The target is an M67 family metallopeptidase from a Chloroflexota bacterium, and the binder is a nanobody; residues are numbered sequentially along each chain as shown.

Target sequence: MSAPRGLLLAREHVRQMIDHVARAYPLEACGLVAGQDGRSTRVYPIPNVAARPDRYRMDPQAQWQAFRDLEAQGWDLVAIYHSHPGGKPYPSPRDLAEATYPVVYLIWAPVGNTWVVRGYMLHQGRPQPVPVRWQ

Starting nanobody sequence: QVQLVESGGGLVQPGGSLRLSCAASGFTFSRAFMNWYRQVPGQGLEWVTSISLRGSKQYADSVKGRFTVSRDNPKSTVSLQMNSLKPEDTGVYYCMAPPILEADPRHWGQGTQVTVSS

The predicted pose of the binder on its target:
């Protein structure tokens, strides 16, 4: 058995995600992260068409455009992110039931005046923690 | 209309091999992750393997080292080479594509039966 490999985020991509999730507060924010060789290459903030603090639903056209872009760049999807504005950086039962992609799910939550993030693989029905670092 | 059609299942003895194929149509295959799941009798669906747009592969621990997933984008097919089969690999194997353009349910094929028995 091999352990899940970690995800390395560029610091600019971390700042982009924090800016996005903070601006959406108190609503959930969501988006996609492209990468190559275990490193992030681009963040795609995606409109949350649910407009709710307790769930997200990515705008389908923006999601499609992000997949088109990352394909054109020669990148893969490496993470999906969303925020839990009133919760913990841990997957909800809804997150587990609805996760379909075999990528890292980055879950952002506020702690005090800052944001924390944790990463998980979810496609096997249980959260499997993944180390997340930035550089 | 999205269609996924699995083939290549059958009856095989323990230790044998099978190669499953999934023919896909109705979506941009080169932009989709492709997945194999299996339905073991009396259990829910179990994730088996995934392959990314760029060919990055992941495997469930129970099949790692024995199964190999591959894709052929020009032919819009995903394949699963299954070696060293065990009776516990018996089940209906489905390919699955997560939707890109909609929040609709994932697209599933009809499945192909794999039976590993002496």
């Amino acid at each position: 058995m091999s352990a899940p490999r970690g995800l390395l985020l560029a610091r600019e991509h971390v700042r982009q995600m924090i800016d996005h999730v903070a601006r959406a507060y108190p609503l959930e924010a969501c988006g996609l992260v492209a990468g190559q060789d275990g490193r992030s290459t681009r963040v795609y903030p995606i409109p949350n068409v649910a407009a709710r603090p307790d769930r997200y639903r990515m705008d389908p056209q923006a999601q499609w455009q992000a997949f088109r872009d990352l394909e054109a760049q020669g990148w893969d999807l490496v993470a999906i992110y969303h925020s839990h504005p009133g919760g913990k950086p841990y997957p909800s039962p809804r997150d587990l039931a609805e996760a379909t992609y075999p990528v890292v799910y980055l879950i952002w939550a506020p702690v005090g005046n800052t944001w924390v993030v944790r990463g998980y693989m979810l496609h096997q029905g249980r959260p499997q923690p993944v180390p997340v670092r930035w550089q | 209309q999205v269609q996924l059609v699995e083939s290549g299942g059958g009856l095989v003895q323990p230790g044998g091999s099978l190669r499953l194929s999934c023919a896909a149509s109705g979506f941009t295959f080169s932009r989709a992750f492709m997945n194999w799941y299996r339905q073991v009798p009396g259990q829910g669906l179990e994730w088996v393997t995934s392959i990314s747009l760029r060919g990055s592969k992941q495997y469930a621990d129970s099949v790692k080292g024995r199964f190999t997933v591959s894709r052929d984008n020009p032919k819009s097919t995903v394949s699963l080479q299954m070696n060293s089969l065990k009776p516990e690999d018996t089940g209906v194997y489905y390919c699955m594509a997560p939707p890109i353009l909609e929040a609709d349910p994932r697209h599933w094929g009809q499945g192909t039966q794999v039976t590993v028995s002496s």

Nothing here was measured in a laboratory: the structures and the outcomes alike are computed predictions.

What happens if S50 in CDR2 becomes glycine while P99 in CDR3 becomes phenylalanine, S50G with P99F? The pair is expected to be a much weaker binder, and the starting nanobody remains the working design. Before the change, S50 packs against the target's P102, and the backbone of P99 hydrogen-bonds to the target's Y101. Afterwards the model finds no dependable placement for either new residue. One plausible reason is size, since phenylalanine is far bulkier than proline, but the two substitutions are not separated here.

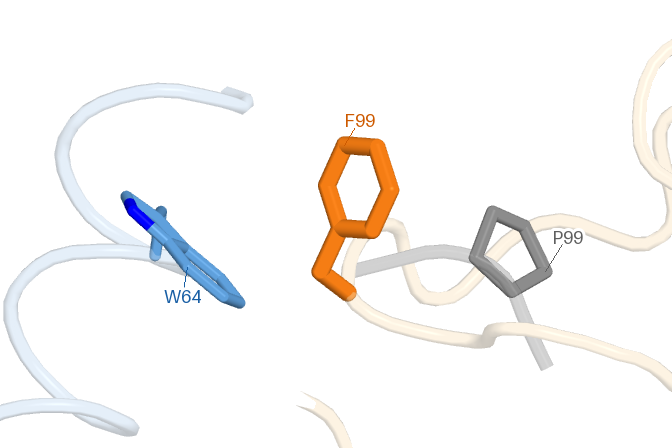
Close-up of P99F, with the old side chain in gray, the new one in orange and the target's W64 in blue. Each close-up shows one of several predicted models, with close polar atoms joined by dashes; only those that persist from model to model count as bonds in the text.

Now pair S50G with a different CDR2 substitution, R54L. Does the design bind better or worse? A large predicted loss follows, so neither change is kept. In the working design R54 is busy: its side chain hydrogen-bonds to the backbone of the target's G74 and packs on G74, W75 and D76, while its own backbone hydrogen-bonds to D76. The variant has no reliable modelled pose in which to trace these contacts. Leucine has no charge to offer beside acidic D76, which may matter, though S50G could also contribute.

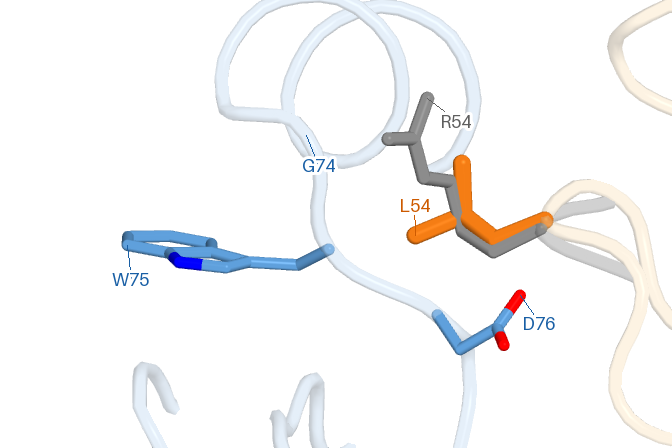
Close-up of R54L laid onto the earlier design's pose, with the target's G74, W75 and D76.

Suppose R54 keeps its positive charge as lysine, and R31 in CDR1 becomes the neutral glutamine: R31Q with R54K. How does this design fare? It is expected to hurt badly, and the working design stands. R31 starts out packed on the target's R68 and E71, with a salt bridge to E71; R54 holds the G74 to D76 stretch. Neither replacement can be placed with confidence. Lysine lacks arginine's broad, flat charged group, so it may not replace all that R54 does, but the result cannot be assigned to one position.

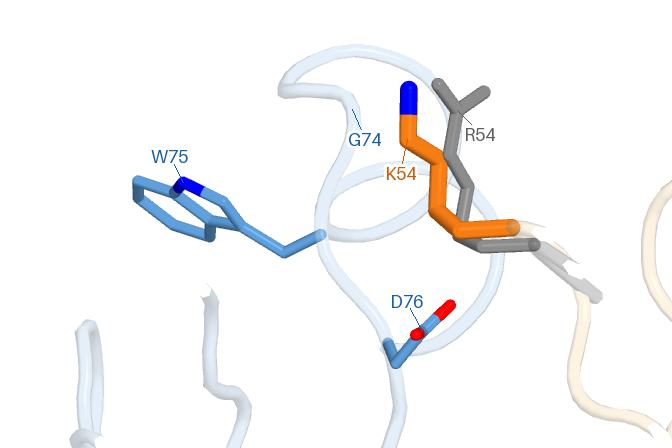
Close-up of R54K, with the target's G74, W75 and D76.

What does R54L do entirely alone? The modelled interface deteriorates severely, and R54 stays. Because nothing else changes, this loss belongs to the one substitution. It removes a side chain that hydrogen-bonds to G74's backbone and packs across G74, W75 and D76, and no trustworthy pose replaces it. The likely inference is that an apolar side chain cannot stand in for arginine's charge and hydrogen bonding here. It also means that R54L could by itself account for the earlier loss alongside S50G.

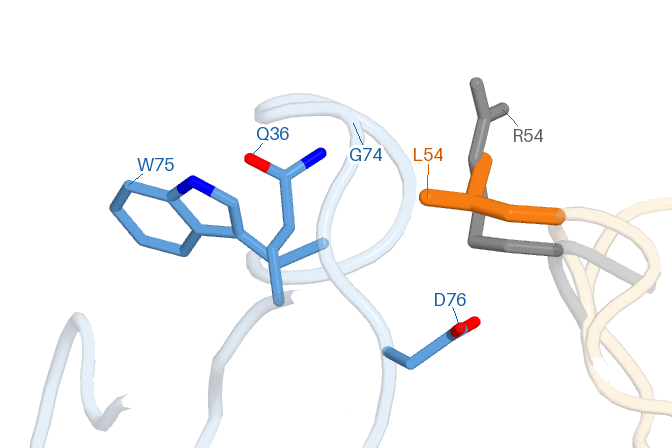
Close-up of R54L, with the target's Q36, G74, W75 and D76.

S56, also in CDR2, sits close to the target's D76 but makes only slight contact with it. Would a long, positively charged side chain, S56R, be an improvement? It is predicted to make essentially no difference, so the working design keeps serine. The contacts alone would suggest more: R56 forms a salt bridge with D76 and a hydrogen bond to the backbone of L77. Perhaps the cost of ordering a long, flexible side chain offsets the new bonds, but the contacts themselves do not explain the level result.

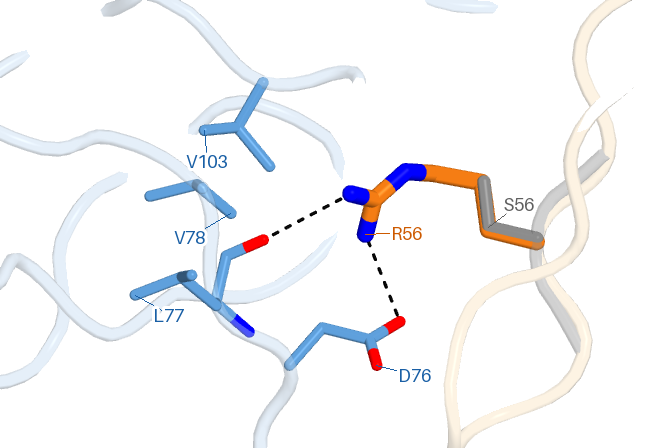
Close-up of S56R, with the target's D76, L77, V78 and V103.

Consider next S56H in CDR2 together with E102D in CDR3, the second of which shortens an acidic side chain without changing its charge. Is the pair a help or a hindrance? It brings a predicted gain, and both substitutions are carried forward into a new working design. H56 makes only light contact, with the target's M1, S2, P4 and D76. The larger change is at 102: E102 has no steady partner, whereas D102's side chain hydrogen-bonds to the backbone of M58 and packs on M58, and its backbone bonds to Q63. The backbone of I100 gains a hydrogen bond to Q63 as well. The contacts point towards the shorter acid fitting better, yet the pair was never split.

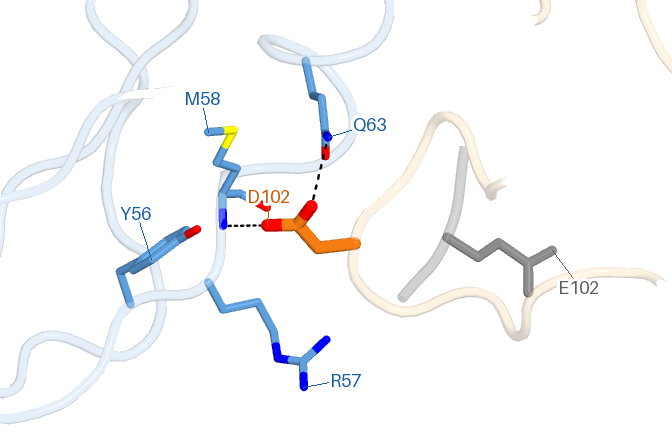
Close-up of E102D, with the old binder laid onto the new pose and the target's Y56, R57, M58 and Q63.

Q58, near the end of CDR2, carries an amide side chain. What if it is shortened to threonine, Q58T? This design is expected to be a weaker binder, and Q58 is retained. The glutamine packs on the target's P4 and hydrogen-bonds to the backbone of P102; T58 merely grazes P102. The simplest inference is reach, as threonine is too short to keep both contacts.

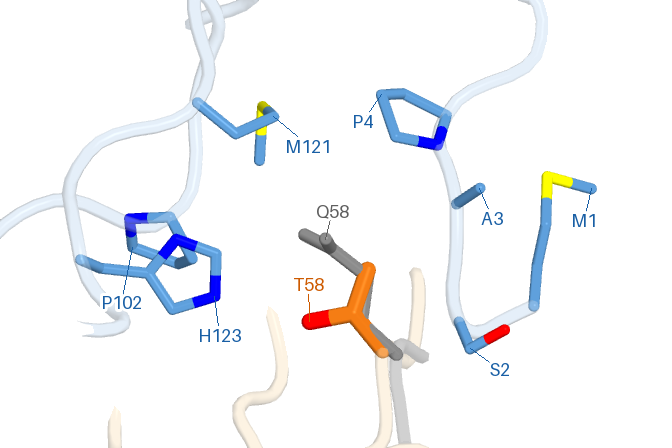
Close-up of Q58T, with the target's M1, S2, A3, P4, P102, M121 and H123.

With histidine now at 56, is arginine worth another look there, as H56R? The substitution is expected to hurt, so the working design keeps H56. R56 does form a salt bridge with the target's D76, but the histidine's light contacts with M1, S2 and P4 disappear. As with S56R, the added salt bridge brings no predicted advantage. One possibility is that its benefit is spent on holding a flexible side chain in place.

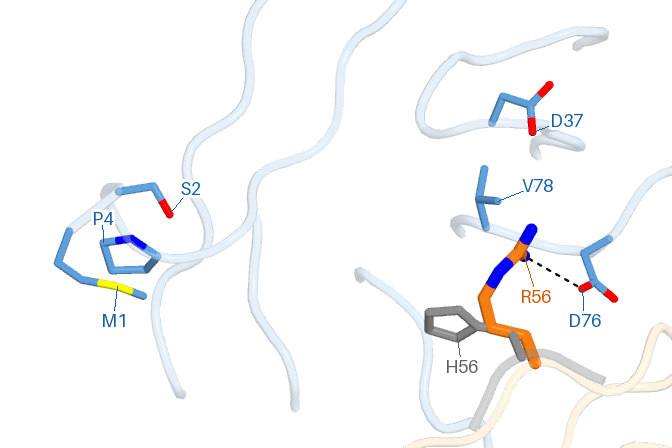
Close-up of H56R, with the target's M1, S2, P4, D37, D76 and V78.

Two CDR3 substitutions come together next: I100V, which trims an apolar side chain, and A103L, which enlarges one. Do they balance out? The model predicts a loss, and neither is kept. I100 packs on the target's W64 and F67; V100 retains the backbone hydrogen bond to Q63 but loses that packing. At 103, alanine and leucine alike make only faint contact with R57. The likelier cause is valine's smaller apolar surface, although A103L is not ruled out.

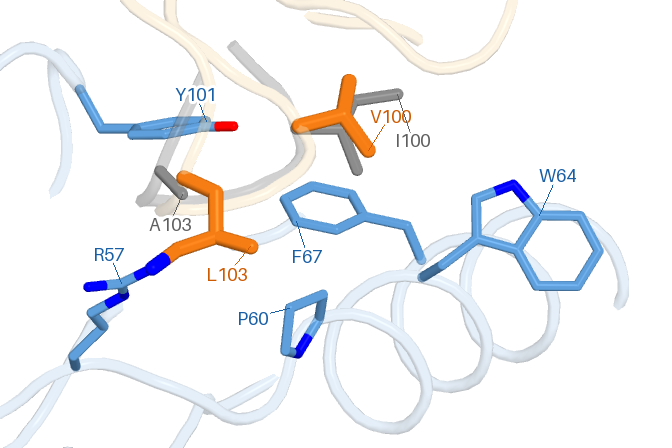
Close-up of I100V and A103L, with the target's R57, P60, W64, F67 and Y101.

Can two charge-preserving substitutions, R54K in CDR2 and D102E in CDR3, leave the interface intact? The pair is expected to be a much weaker binder, and the working design is unchanged. R54 packs on G74, W75 and D76, while D102 holds M58 and Q63; the variant yields no pose firm enough to show what remains of either set. Matching charge does not guarantee matching size or shape, which may be the problem at one position or both.

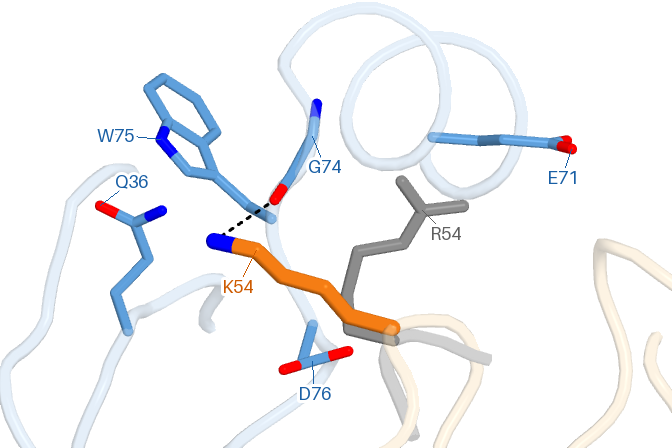
Close-up of R54K, with the target's Q36, E71, G74, W75 and D76.

R106 lies at the far end of CDR3. Is lysine an adequate substitute there, in R106K alone? A large predicted loss says otherwise, and arginine stays. R106's side chain hydrogen-bonds to the backbone of the target's A97 and packs on T100, and the model cannot place K106 securely. Since both residues are positively charged, the inference is that charge is not enough and that arginine's larger hydrogen-bonding group matters.

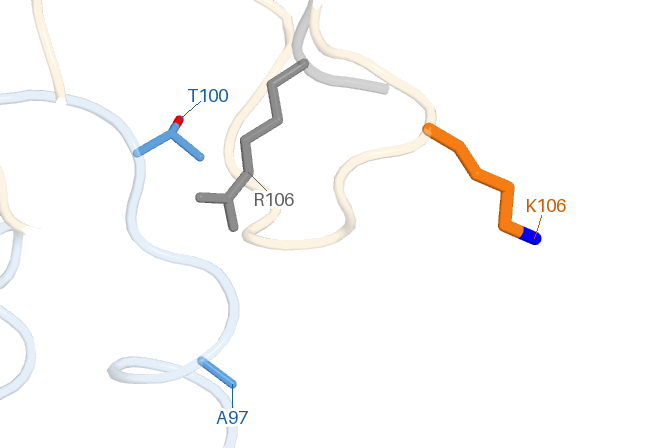
Close-up of R106K laid onto the earlier design's pose, with the target's A97 and T100.

What if H56 returns to serine while Q58 becomes arginine, H56S with Q58R? The modelled interface deteriorates, so both original residues remain. S56 has only a slight contact with D76. R58 keeps a hydrogen bond to the backbone of P102, but its packing moves from P4 to M121. Preserving that bond is evidently not sufficient. The lost contacts with P4 may contribute, but the contacts do not show which substitution costs more.

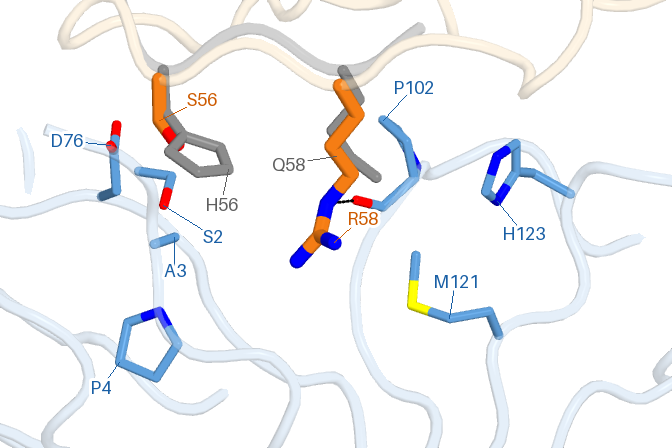
Close-up of Q58R and H56S, with the target's S2, A3, P4, D76, P102, M121 and H123.

S30 in CDR1 hydrogen-bonds to the target's E71. How does removing its side chain with S30G, alongside R54L, affect the design? It is expected to hurt severely, and the working design carries on unaltered. No dependable pose emerges for either position. R54L alone already produced a large predicted loss in the starting nanobody, so losing arginine's charge could explain this result, leaving the effect of S30G unknown.

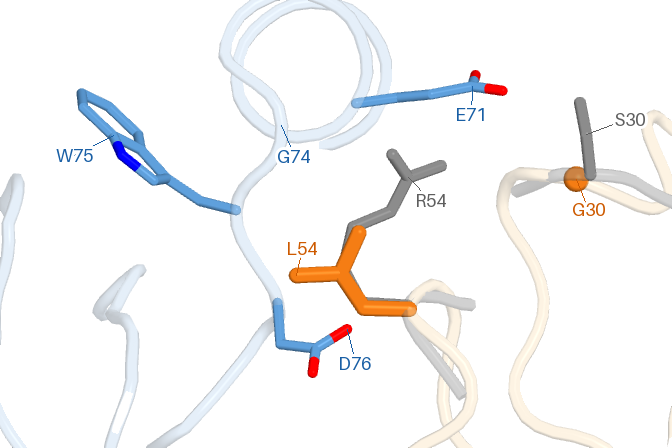
Close-up of R54L and S30G, with the target's E71, G74, W75 and D76.

Next, F33 in CDR1 gives up its aromatic ring in F33L, and R54 reverses its charge in R54E. Is this tolerated? The predicted loss is large, and neither substitution is adopted. F33 packs on the target's L77, Y101, P102 and V103, and R54 lies against G74, W75 and D76; the new side chains have no credible placement. A glutamate near acidic D76 invites repulsion, a likely contributor, but the share due to F33L is unresolved.

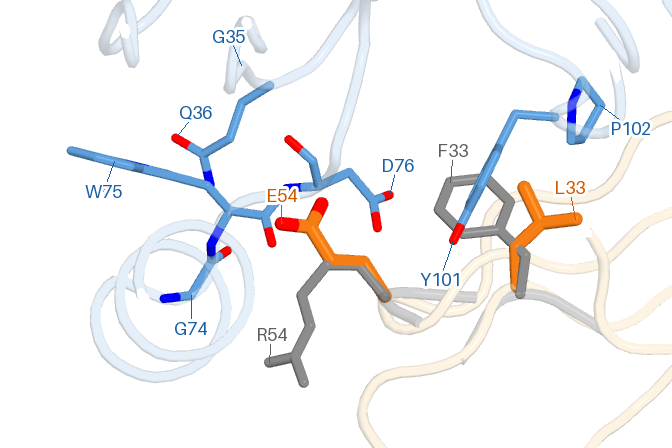
Close-up of R54E and F33L laid onto the earlier design's pose, with the target's G35, Q36, G74, W75, D76, Y101 and P102.

S52 in CDR2 hydrogen-bonds to the target's D76. What follows when it becomes glutamate, S52E, with I100V added in CDR3? This design is expected to be far weaker, and the working design holds. The model gives no firm position for E52 or V100. I100V cost less when paired with A103L, which makes S52E the more suspect partner: it sets a negative charge beside D76. That comparison is suggestive, not proof.

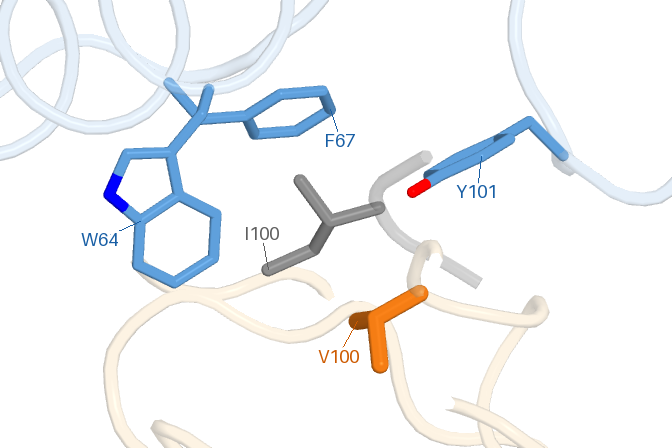
Close-up of I100V laid onto the earlier design's pose, with the target's W64, F67 and Y101.

R31 in CDR1 has a salt bridge to the target's E71. Should it be exchanged for an apolar leucine, R31L? A predicted gain results, and L31 joins the working design. The salt bridge goes, as does S30's hydrogen bond to E71. In return, L31 packs on W64 as well as R68 and E71, and L101 also packs on W64. An apolar side chain probably suits the aromatic surface of W64 better than a charged one.

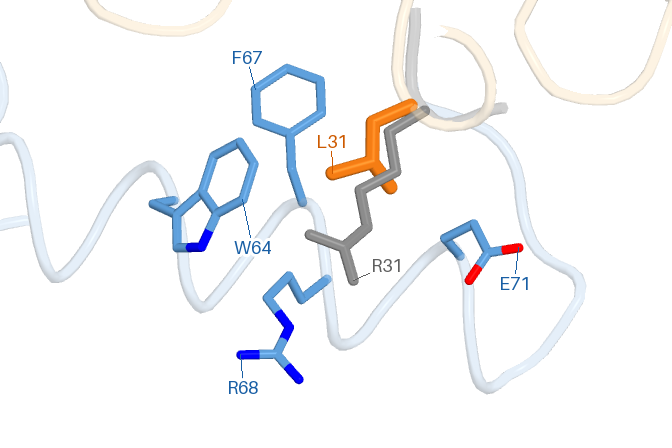
Close-up of R31L, with the target's W64, F67, R68 and E71.

This last design is the overall best, carrying S56H, E102D and R31L. It is predicted to be a much stronger binder than the starting nanobody, though its modelled interface earns only moderate confidence.

Final nanobody sequence: QVQLVESGGGLVQPGGSLRLSCAASGFTFSLAFMNWYRQVPGQGLEWVTSISLRGHKQYADSVKGRFTVSRDNPKSTVSLQMNSLKPEDTGVYYCMAPPILDADPRHWGQGTQVTVSS

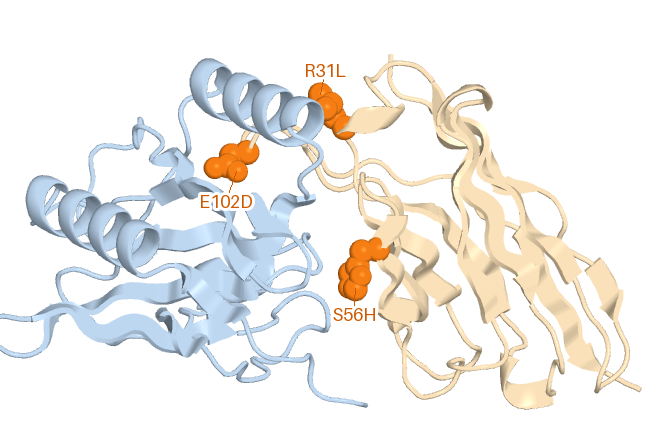
The whole final complex, with the target in pale blue, the binder in pale orange and the side chains that differ from the start as orange spheres.

What, then, do the predictions favor against this target? Above all, arginine at 54, beside G74, W75 and D76. Leucine alone is costly there, while lysine and glutamate were tried only in company, with large losses each time. Arginine is also favored at 106, facing A97 and T100, where lysine alone fails to substitute.

Around W64 and F67, the predictions favor apolar side chains: leucine at 31 and, less certainly, isoleucine at 100, since valine was never tested alone. Glutamine at 31 was tried only with R54K, so its own effect is unknown. At 58, glutamine suits P4 and the backbone of P102; threonine loses ground, and arginine does so when paired with H56S. Aspartate at 102 looks well matched to M58 and Q63, though its gain arrived with S56H.

It seems prudent to keep F33 against L77, Y101, P102 and V103, and to avoid adding negative charge near D76, though both lessons rest on paired substitutions. Nor is every new polar contact worth pursuing: arginine at 56 reaches D76 without any predicted benefit, and the best design does without the salt bridge from position 31 to E71.